Researcher: The target is a DUF1659 domain-containing protein: MNFELAEQSIQYTFGNKRYTNGLKSRMIKNVKKGAAADDLKKVGQAIAGLQEDSLDDVILVQKQRVIEAAE

The starting binder is an antibody Fv: VH: QVQLVQSGAEVKKPGASVKVSCKAFGYGFTRDIIHWVRQAPGQGLEWVGWIIIEIGIPNYAQKFQGRVTMTRDTSISTAYMELSRLRSDDTAVYYCARDLPYSLALGIWGQGTMVTVSS VL: DIQMTQSPSSVSASVGDRVTIACRASESVDDDLNWYQQRPGKAPQLLIYAASNLKSGVPSRFSGSGSGTDFTLTINSLQPEDFATYYCQQDQFLQMTFGGGTKLEIK

This is the structural model for those sequences.
Amino acid sequence: MNFELAEQSIQYTFGNKRYTNGLKSRMIKNVKKGAAADDLKKVGQAIAGLQEDSLDDVILVQKQRVIEAAE
Amino acid sequence: QVQLVQSGAEVKKPGASVKVSCKAFGYGFTRDIIHWVRQAPGQGLEWVGWIIIEIGIPNYAQKFQGRVTMTRDTSISTAYMELSRLRSDDTAVYYCARDLPYSLALGIWGQGTMVTVSS
Amino acid sequence: DIQMTQSPSSVSASVGDRVTIACRASESVDDDLNWYQQRPGKAPQLLIYAASNLKSGVPSRFSGSGSGTDFTLTINSLQPEDFATYYCQQDQFLQMTFGGGTKLEIK
Repeated sequence: MNFELAEQSIQYTFGNKRYTNGLKSRMIKNVKKGAAADDLKKVGQAIAGLQEDSLDDVILVQKQRVIEAAE
Repeated sequence: QVQLVQSGAEVKKPGASVKVSCKAFGYGFTRDIIHWVRQAPGQGLEWVGWIIIEIGIPNYAQKFQGRVTMTRDTSISTAYMELSRLRSDDTAVYYCARDLPYSLALGIWGQGTMVTVSS
Repeated sequence: DIQMTQSPSSVSASVGDRVTIACRASESVDDDLNWYQQRPGKAPQLLIYAASNLKSGVPSRFSGSGSGTDFTLTINSLQPEDFATYYCQQDQFLQMTFGGGTKLEIK
């Protein structure tokens, strides 16, 4: 049995006192396999700057399917 | 006065490419996200993608991935959308729009550019 | 992609009526839902952002409500200039999606 990447997304967490509990999340779905982490972080930083927020976290979220091992 | 002014109407044949421009007036352009939204005749709004002007990084709707390219030239406060391998169902009005301050809602819209694809 | 479903697709009403338009998301979008008005031959205009916040200059007869997956736009005293098509749009996911639109016709 192996794991195969089924899909991935990136979750941004922005910080600001104006948000409920000080945090707000946004997401990009269907992130391409092999997307550069530096580019994903730059996107989050640019959005945070436009919103006048801090960028508190950047999380890659993956769903992996259990599959039969190829032999 | 803040506004976005788009290039004029285009008529193209199937298989060609089109490049639409969107020029910003009355504000600092580099802090924008510019969105592109299209509307086929008699149809609803369809998001094509956005570009973060400061860093030049775009994000496209999956449907357009591989056919659309979004760029900008900050020296002339202009964003571009190029759509390649045109087909008849790409006939639409193409809008550029920018977000509100502190929101991603589309607060300012260009006048639209009609792109007609016909044989 | 997130699907946004609007209902009804069209509605006829009289000046002074109260009209509601529904928008349903296929996944939760929290309160990240915007409403736009498009008059015939014009670009869309933002009415409401973040589910319930009126854009500056929008008449108070417009209101928005909802969170998660179910949202409504309400016009409390329909005016002749409200003849237009209305779109919802989510921005929780950074691949934005629009609803199919609701055409409002004045009787």

Where do they meet?

Modeller: The light chain's CDR-L3 runs along a target strand, hydrogen bonding with Arg26 and Met27, while acidic CDR-L1 residues pair with Lys24 and Lys29. Heavy-chain isoleucines cover a helical face that includes Val43, Ala46 and Leu50, and CDR-H3 reaches Arg26, Gln51 and Glu52.

All structures and binding effects here are computed predictions, not measurements. Binder residues carry H: or L: for the heavy or light chain, target residues have no prefix, and numbering is sequential along each chain. Each mutant is built on and compared with the reference, the best design so far.

Researcher: How does H:Ile33Leu + L:Leu94Val fare?

Modeller: It ranks worse, so the start remains the reference. In CDR-H1, H:Leu33 still meets Leu50. In CDR-L3, the shorter L:Val94 keeps Ile28 and adds a backbone bond to Lys29, but gives up packing against Tyr12, Arg26 and Met27. Neighbouring L:Gln95 also loses its hydrogen bond. Neither edit can be blamed alone.

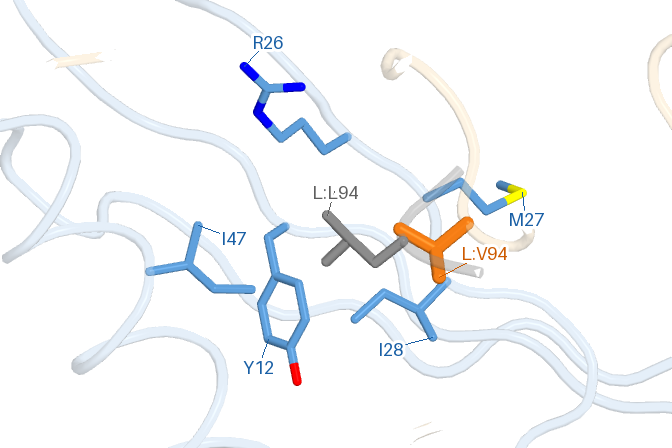
L:Leu94Val beside Tyr12, Arg26, Met27 and Ile28, with the old side chain gray, the new one orange and target residues blue. Each close-up shows one of several predicted models, with close polar atoms joined by dashes; the description keeps to bonds found in a majority of the models.

Researcher: What about H:Leu104Asp + L:Gln95Tyr?

Modeller: This also ranks worse. In CDR-H3, H:Asp104 replaces leucine's packing against Arg26 with a salt bridge. L:Tyr95 rests against Lys29 but lacks glutamine's hydrogen bond and Ile28 contact, and the backbone bond between L:Gln92 and Met27 goes. The new charge pair apparently cannot repay these losses.

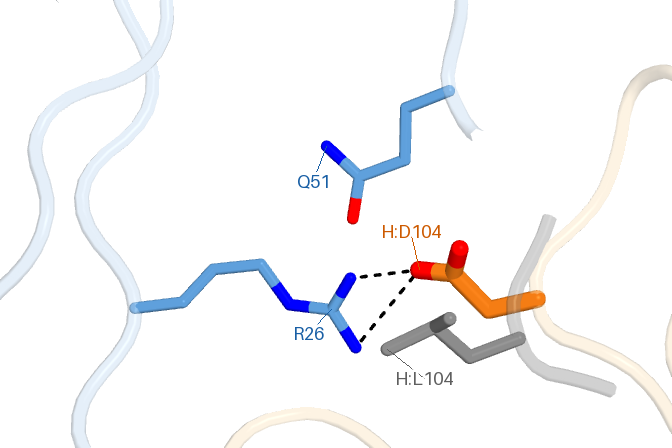
H:Leu104Asp with Arg26 and Gln51.

Researcher: And H:Ile55Leu + L:Phe93Leu?

Modeller: The ranking is about the same, and the reference stays. H:Leu55 in CDR-H2 still lies against Lys42 and Val43, and L:Leu93 against Met27 and Lys29. Both spots seem to accept another hydrophobic shape.

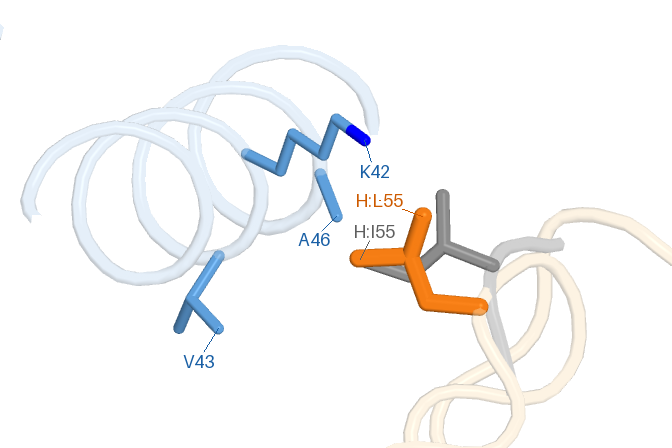
H:Ile55Leu beside Lys42, Val43 and Ala46.

Researcher: What happens with L:Gln92Pro + L:Phe93Tyr, both in CDR-L3?

Modeller: It ranks about level and is not kept. Proline, which has no backbone NH to donate, loses the bond to Met27. L:Tyr93 only grazes Met27 and Ile28, and L:Leu94 leaves Tyr12. The contacts do not explain why this costs so little.

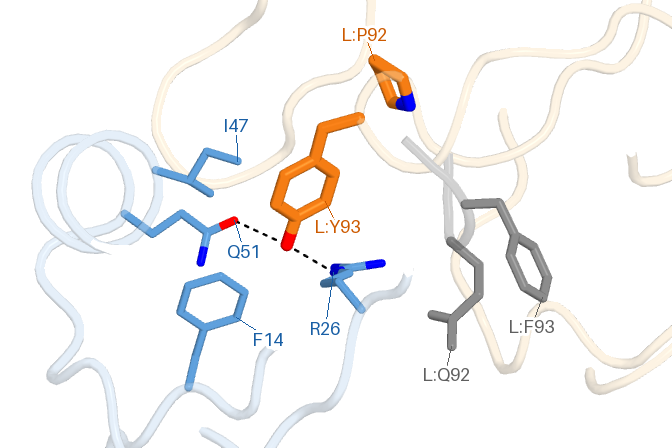
L:Gln92Pro + L:Phe93Tyr, with the old binder laid onto the new pose, near Phe14, Arg26, Ile47 and Gln51.

Researcher: And H:Asp99Asn + H:Tyr102Arg in CDR-H3?

Modeller: That mutant ranks better and becomes the reference. Tyrosine offers the target's loop residue Glu52 a hydrogen bond, whereas H:Arg102 forms a salt bridge with it, despite lying near the positive Arg18. Neutral H:Asn99 settles against Leu50, which the aspartate hardly reaches, and H:Leu104 meets Leu50 too. Charge pairing and removing an acid beside a hydrophobic residue could both help.

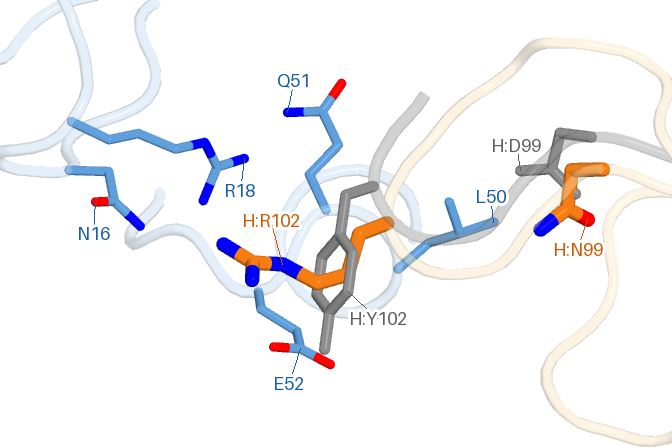
H:Asp99Asn + H:Tyr102Arg with Arg18, Leu50, Gln51 and Glu52.

Researcher: From there, what does H:Arg102Gln + L:Leu94Phe do?

Modeller: It ranks worse. H:Gln102 hydrogen bonds to Glu52 and the Leu50 backbone but cannot form the salt bridge. L:Phe94 keeps leucine's contacts and adds packing with Met27, while H:Leu104 loses Leu50. The missing charge is a plausible cause, though the bulkier ring may contribute.

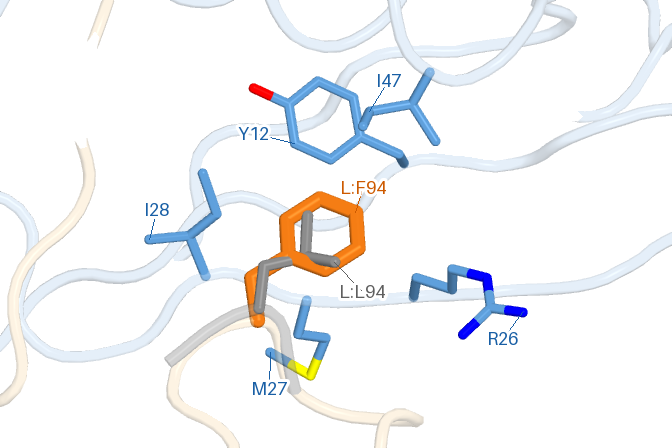
L:Leu94Phe among Tyr12, Arg26, Met27, Ile28 and Ile47.

Researcher: How about H:Arg102Tyr + L:Leu94Gly?

Modeller: This one ranks far worse. Tyrosine again has a hydrogen bond to Glu52 in place of the salt bridge. L:Gly94 loses leucine's packing with Tyr12, Arg26, Ile28 and Ile47, and both it and L:Gln92 lose their backbone bonds to Met27. Glycine's flexibility and lack of a side chain probably loosen CDR-L3 from the strand.

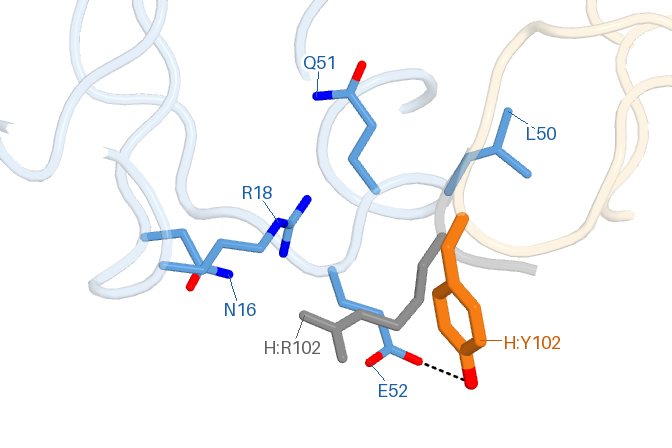
H:Arg102Tyr near Arg18, Leu50, Gln51 and Glu52.

Researcher: What of H:Asp32Ser + L:Asp91Gln?

Modeller: It ranks better, and both edits enter the reference. In CDR-H1, H:Ser32 brushes Leu50, where aspartate has no lasting contact. L:Gln91 gives up a salt bridge to Arg26 but retains the backbone hydrogen bond. H:Leu104 gains Ile47 and Gln51, although H:Asn99 loses Leu50. That repacking, or having less charge to strip of water, may outweigh the lost bridge.

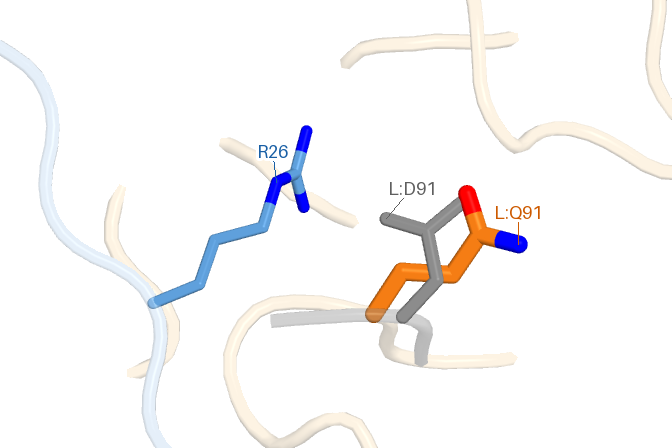
L:Asp91Gln beside Arg26.

Researcher: And H:Ser103Asn + L:Asp31Ser?

Modeller: There is little change in rank, so neither is kept. Either residue at H:103, in CDR-H3, only skims Leu50. In CDR-L1, L:Ser31 loses a salt bridge to Lys24, which seems dispensable in this setting.

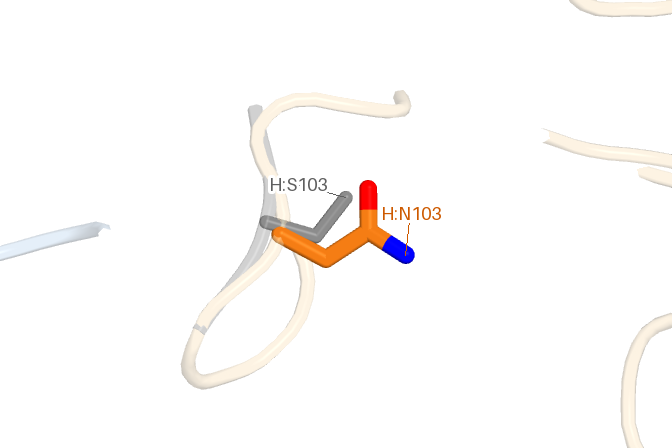
H:Ser103Asn, with no target residue close enough to draw.

Researcher: Where does H:Ser103Tyr + L:Gln95Pro land?

Modeller: It ranks better and takes over as the reference. Neither new side chain makes much contact: H:Tyr103 grazes Arg18, and L:Pro95 grazes Lys29 and Asn30, without glutamine's packing or hydrogen bond. However, L:Leu94 gains a backbone bond to Lys29, so proline may hold the loop in a shape suited to the strand. Helix contacts also shift, with H:Trp50 reaching Ile47 and H:Ile55 reaching Ala46, while H:Ile52 and H:Leu104 lose some packing. The two edits' shares cannot be separated.

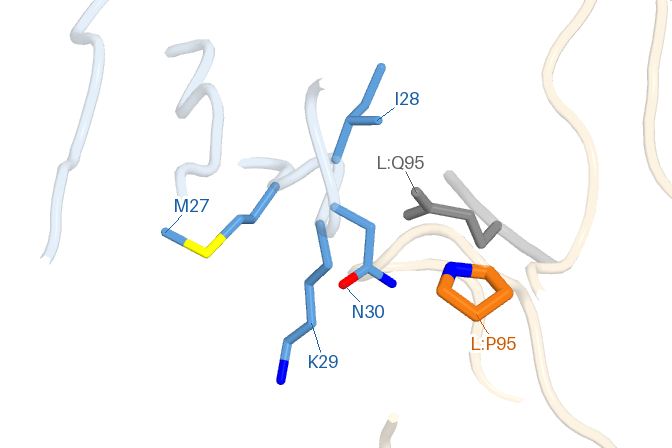
L:Gln95Pro alongside Met27, Ile28, Lys29 and Asn30.

Researcher: What about L:Asp32Leu + L:Gln92Met?

Modeller: It roughly ties with the reference, which stays. L:Leu32 in CDR-L1 lies against Lys24 and Arg26 instead of forming salt bridges with them. L:Met92 keeps the Met27 backbone bond but loses the hydrogen bonds to Ser25. L:Asp30 now pairs with Lys24, perhaps compensating.

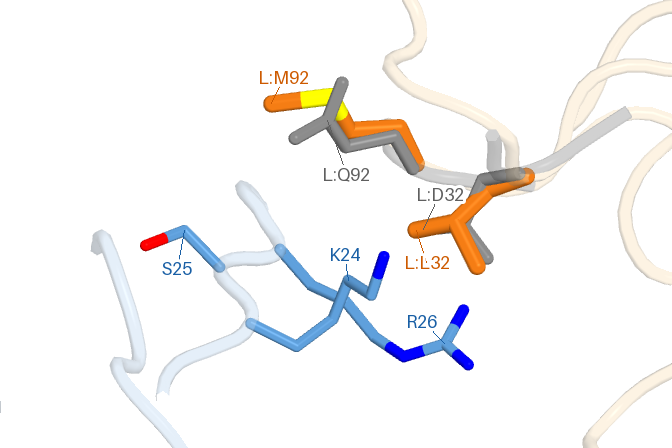
L:Asp32Leu + L:Gln92Met with Lys24, Ser25 and Arg26.

Researcher: And H:Arg102Trp + H:Tyr103Trp?

Modeller: The pair ranks worse. H:Trp102 preserves the backbone bonds to Arg18 and Leu50 but exchanges the Glu52 salt bridge for contact with Gln51. H:Trp103 reaches Lys24. Extra aromatic surface seems a poor substitute for the charge pair.

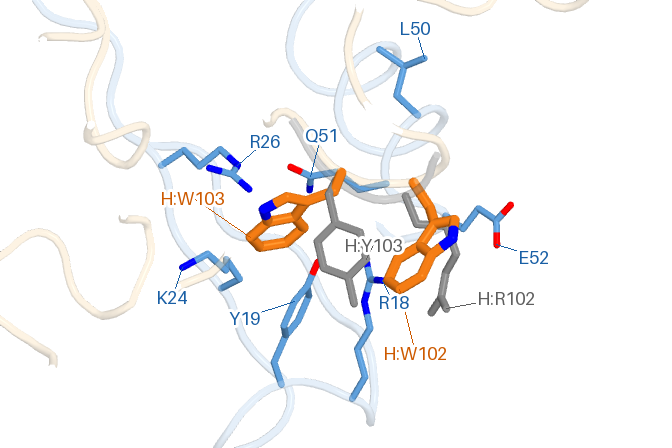
H:Arg102Trp + H:Tyr103Trp near Arg18, Lys24, Gln51 and Glu52.

Researcher: How does H:Leu104Asn + L:Asp32Glu compare?

Modeller: Worse than the reference. L:Glu32 maintains the salt bridges to Lys24 and Arg26, whereas H:Asn104 leaves Arg26 and hydrogen bonds to Gln51. Since the light-chain contacts survive, losing the leucine is the likelier cause.

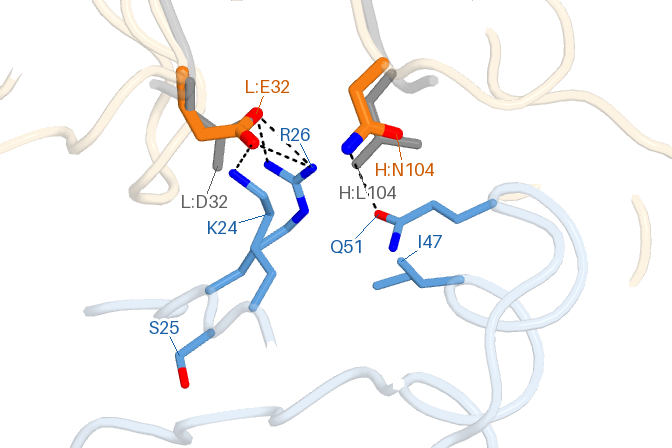
H:Leu104Asn + L:Asp32Glu with Lys24, Arg26, Ile47 and Gln51.

Researcher: What comes of H:Ile55Phe + H:Leu104Asp?

Modeller: A far worse rank. H:Phe55 keeps Lys42 and Ala46 but loses Val43. H:Asp104 forms a salt bridge with Arg26 while L:Asp32 loses its own, suggesting that the acids compete for one partner. Hydrogen bonds from H:Arg102 to Arg18 and from L:Gln92 to the Ser25 backbone also disappear. Either edit could drive the drop.

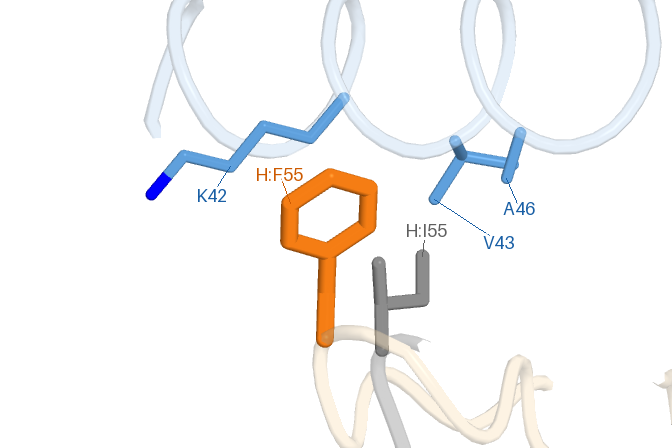
H:Ile55Phe beside Lys42, Val43 and Ala46.

Researcher: And H:Arg102Gly + H:Leu104Met?

Modeller: That ranks worse. Of arginine's contacts, H:Gly102 retains only the backbone bond to Leu50. H:Met104 keeps Arg26 and extends to Leu50 and Gln51, but this broader packing apparently cannot make up for losing Glu52 and Arg18.

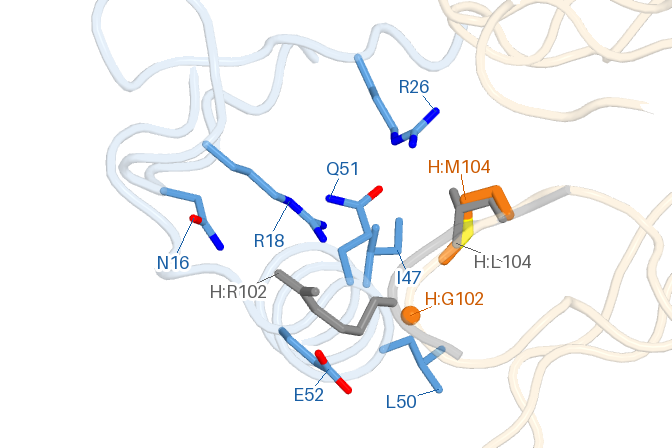
H:Arg102Gly + H:Leu104Met among Arg18, Arg26, Leu50, Gln51 and Glu52.

Researcher: How does H:Tyr103Phe + H:Leu104Tyr do?

Modeller: It ranks far worse. H:Phe103 now lies against Arg26 and Gln51 and bonds to the Leu50 backbone, while H:Tyr104 leaves Arg26 and scarcely reaches Arg18. H:Arg102 loses its hydrogen bond to Arg18. The tyrosine may be too large for leucine's place, forcing CDR-H3 to rearrange.

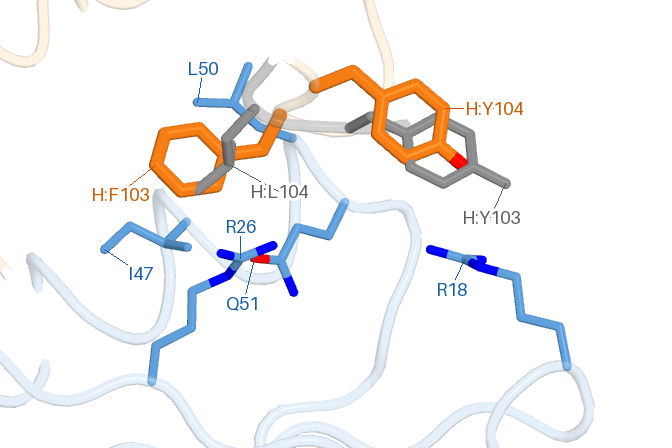
H:Tyr103Phe + H:Leu104Tyr with Arg18, Arg26, Leu50 and Gln51.

Researcher: What about H:Arg102Lys + L:Leu94Val?

Modeller: The rank is essentially unchanged, and the reference stands. H:Lys102 preserves the Glu52 salt bridge and the backbone bonds, suggesting that either positive side chain serves. L:Val94 matches leucine's present contacts, touching Ile28 and bonding to the Met27 and Lys29 backbones. Its earlier appearance in a worse mutant involves a different partner edit and a loop without L:Pro95, so context may matter.

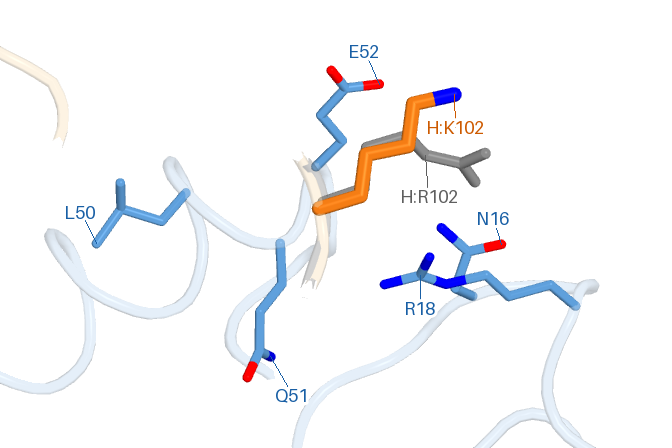
H:Arg102Lys near Arg18, Leu50, Gln51 and Glu52.

Researcher: Which design ranks best overall?

Modeller: The one carrying H:Asp32Ser + H:Asp99Asn + H:Tyr102Arg + H:Ser103Tyr + L:Asp91Gln + L:Gln95Pro. It ranks far better than the start, and its interface is predicted with confidence.

Its sequence is: VH: QVQLVQSGAEVKKPGASVKVSCKAFGYGFTRSIIHWVRQAPGQGLEWVGWIIIEIGIPNYAQKFQGRVTMTRDTSISTAYMELSRLRSDDTAVYYCARNLPRYLALGIWGQGTMVTVSS VL: DIQMTQSPSSVSASVGDRVTIACRASESVDDDLNWYQQRPGKAPQLLIYAASNLKSGVPSRFSGSGSGTDFTLTINSLQPEDFATYYCQQQQFLPMTFGGGTKLEIK

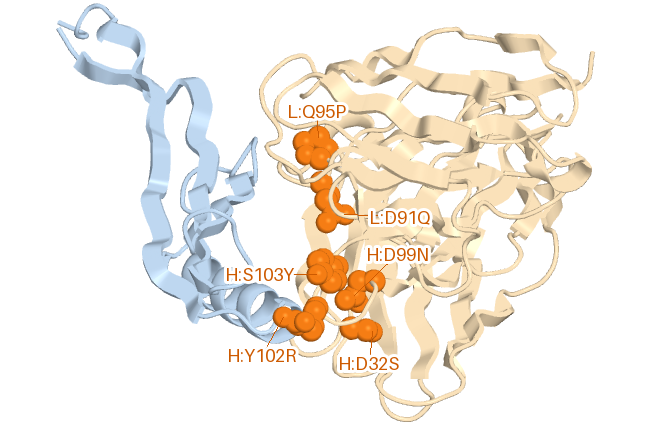
The whole final complex, with the target pale blue, the binder pale orange and side chains that differ from the start as orange spheres.

Researcher: So what does this target want from a binder?

Modeller: Because the edits come in pairs, preferences at single positions are inferences. Along the strand, the predictions favor a CDR-L3 that pairs its backbone with Met27 and Lys29, with leucine at L:94 against Ile28, or valine when proline follows. The best design has glutamine at L:91, a hydrophobic residue at L:93 and CDR-L1 acids facing Lys24 and Arg26, though individual salt bridges there appear expendable.

Over the helix, they favor hydrophobic cover from H:Ile33, H:Trp50, H:Ile52, H:Ile57 and isoleucine or leucine at H:55, with neutral residues at H:32 and H:99. In CDR-H3, they favor arginine or lysine at H:102 for Glu52, and leucine at H:104 against Arg26.

The choices to avoid, on these predictions, are glycine at L:94, an uncharged H:102, an acidic, polar or aromatic H:104, and possibly a ring at H:55.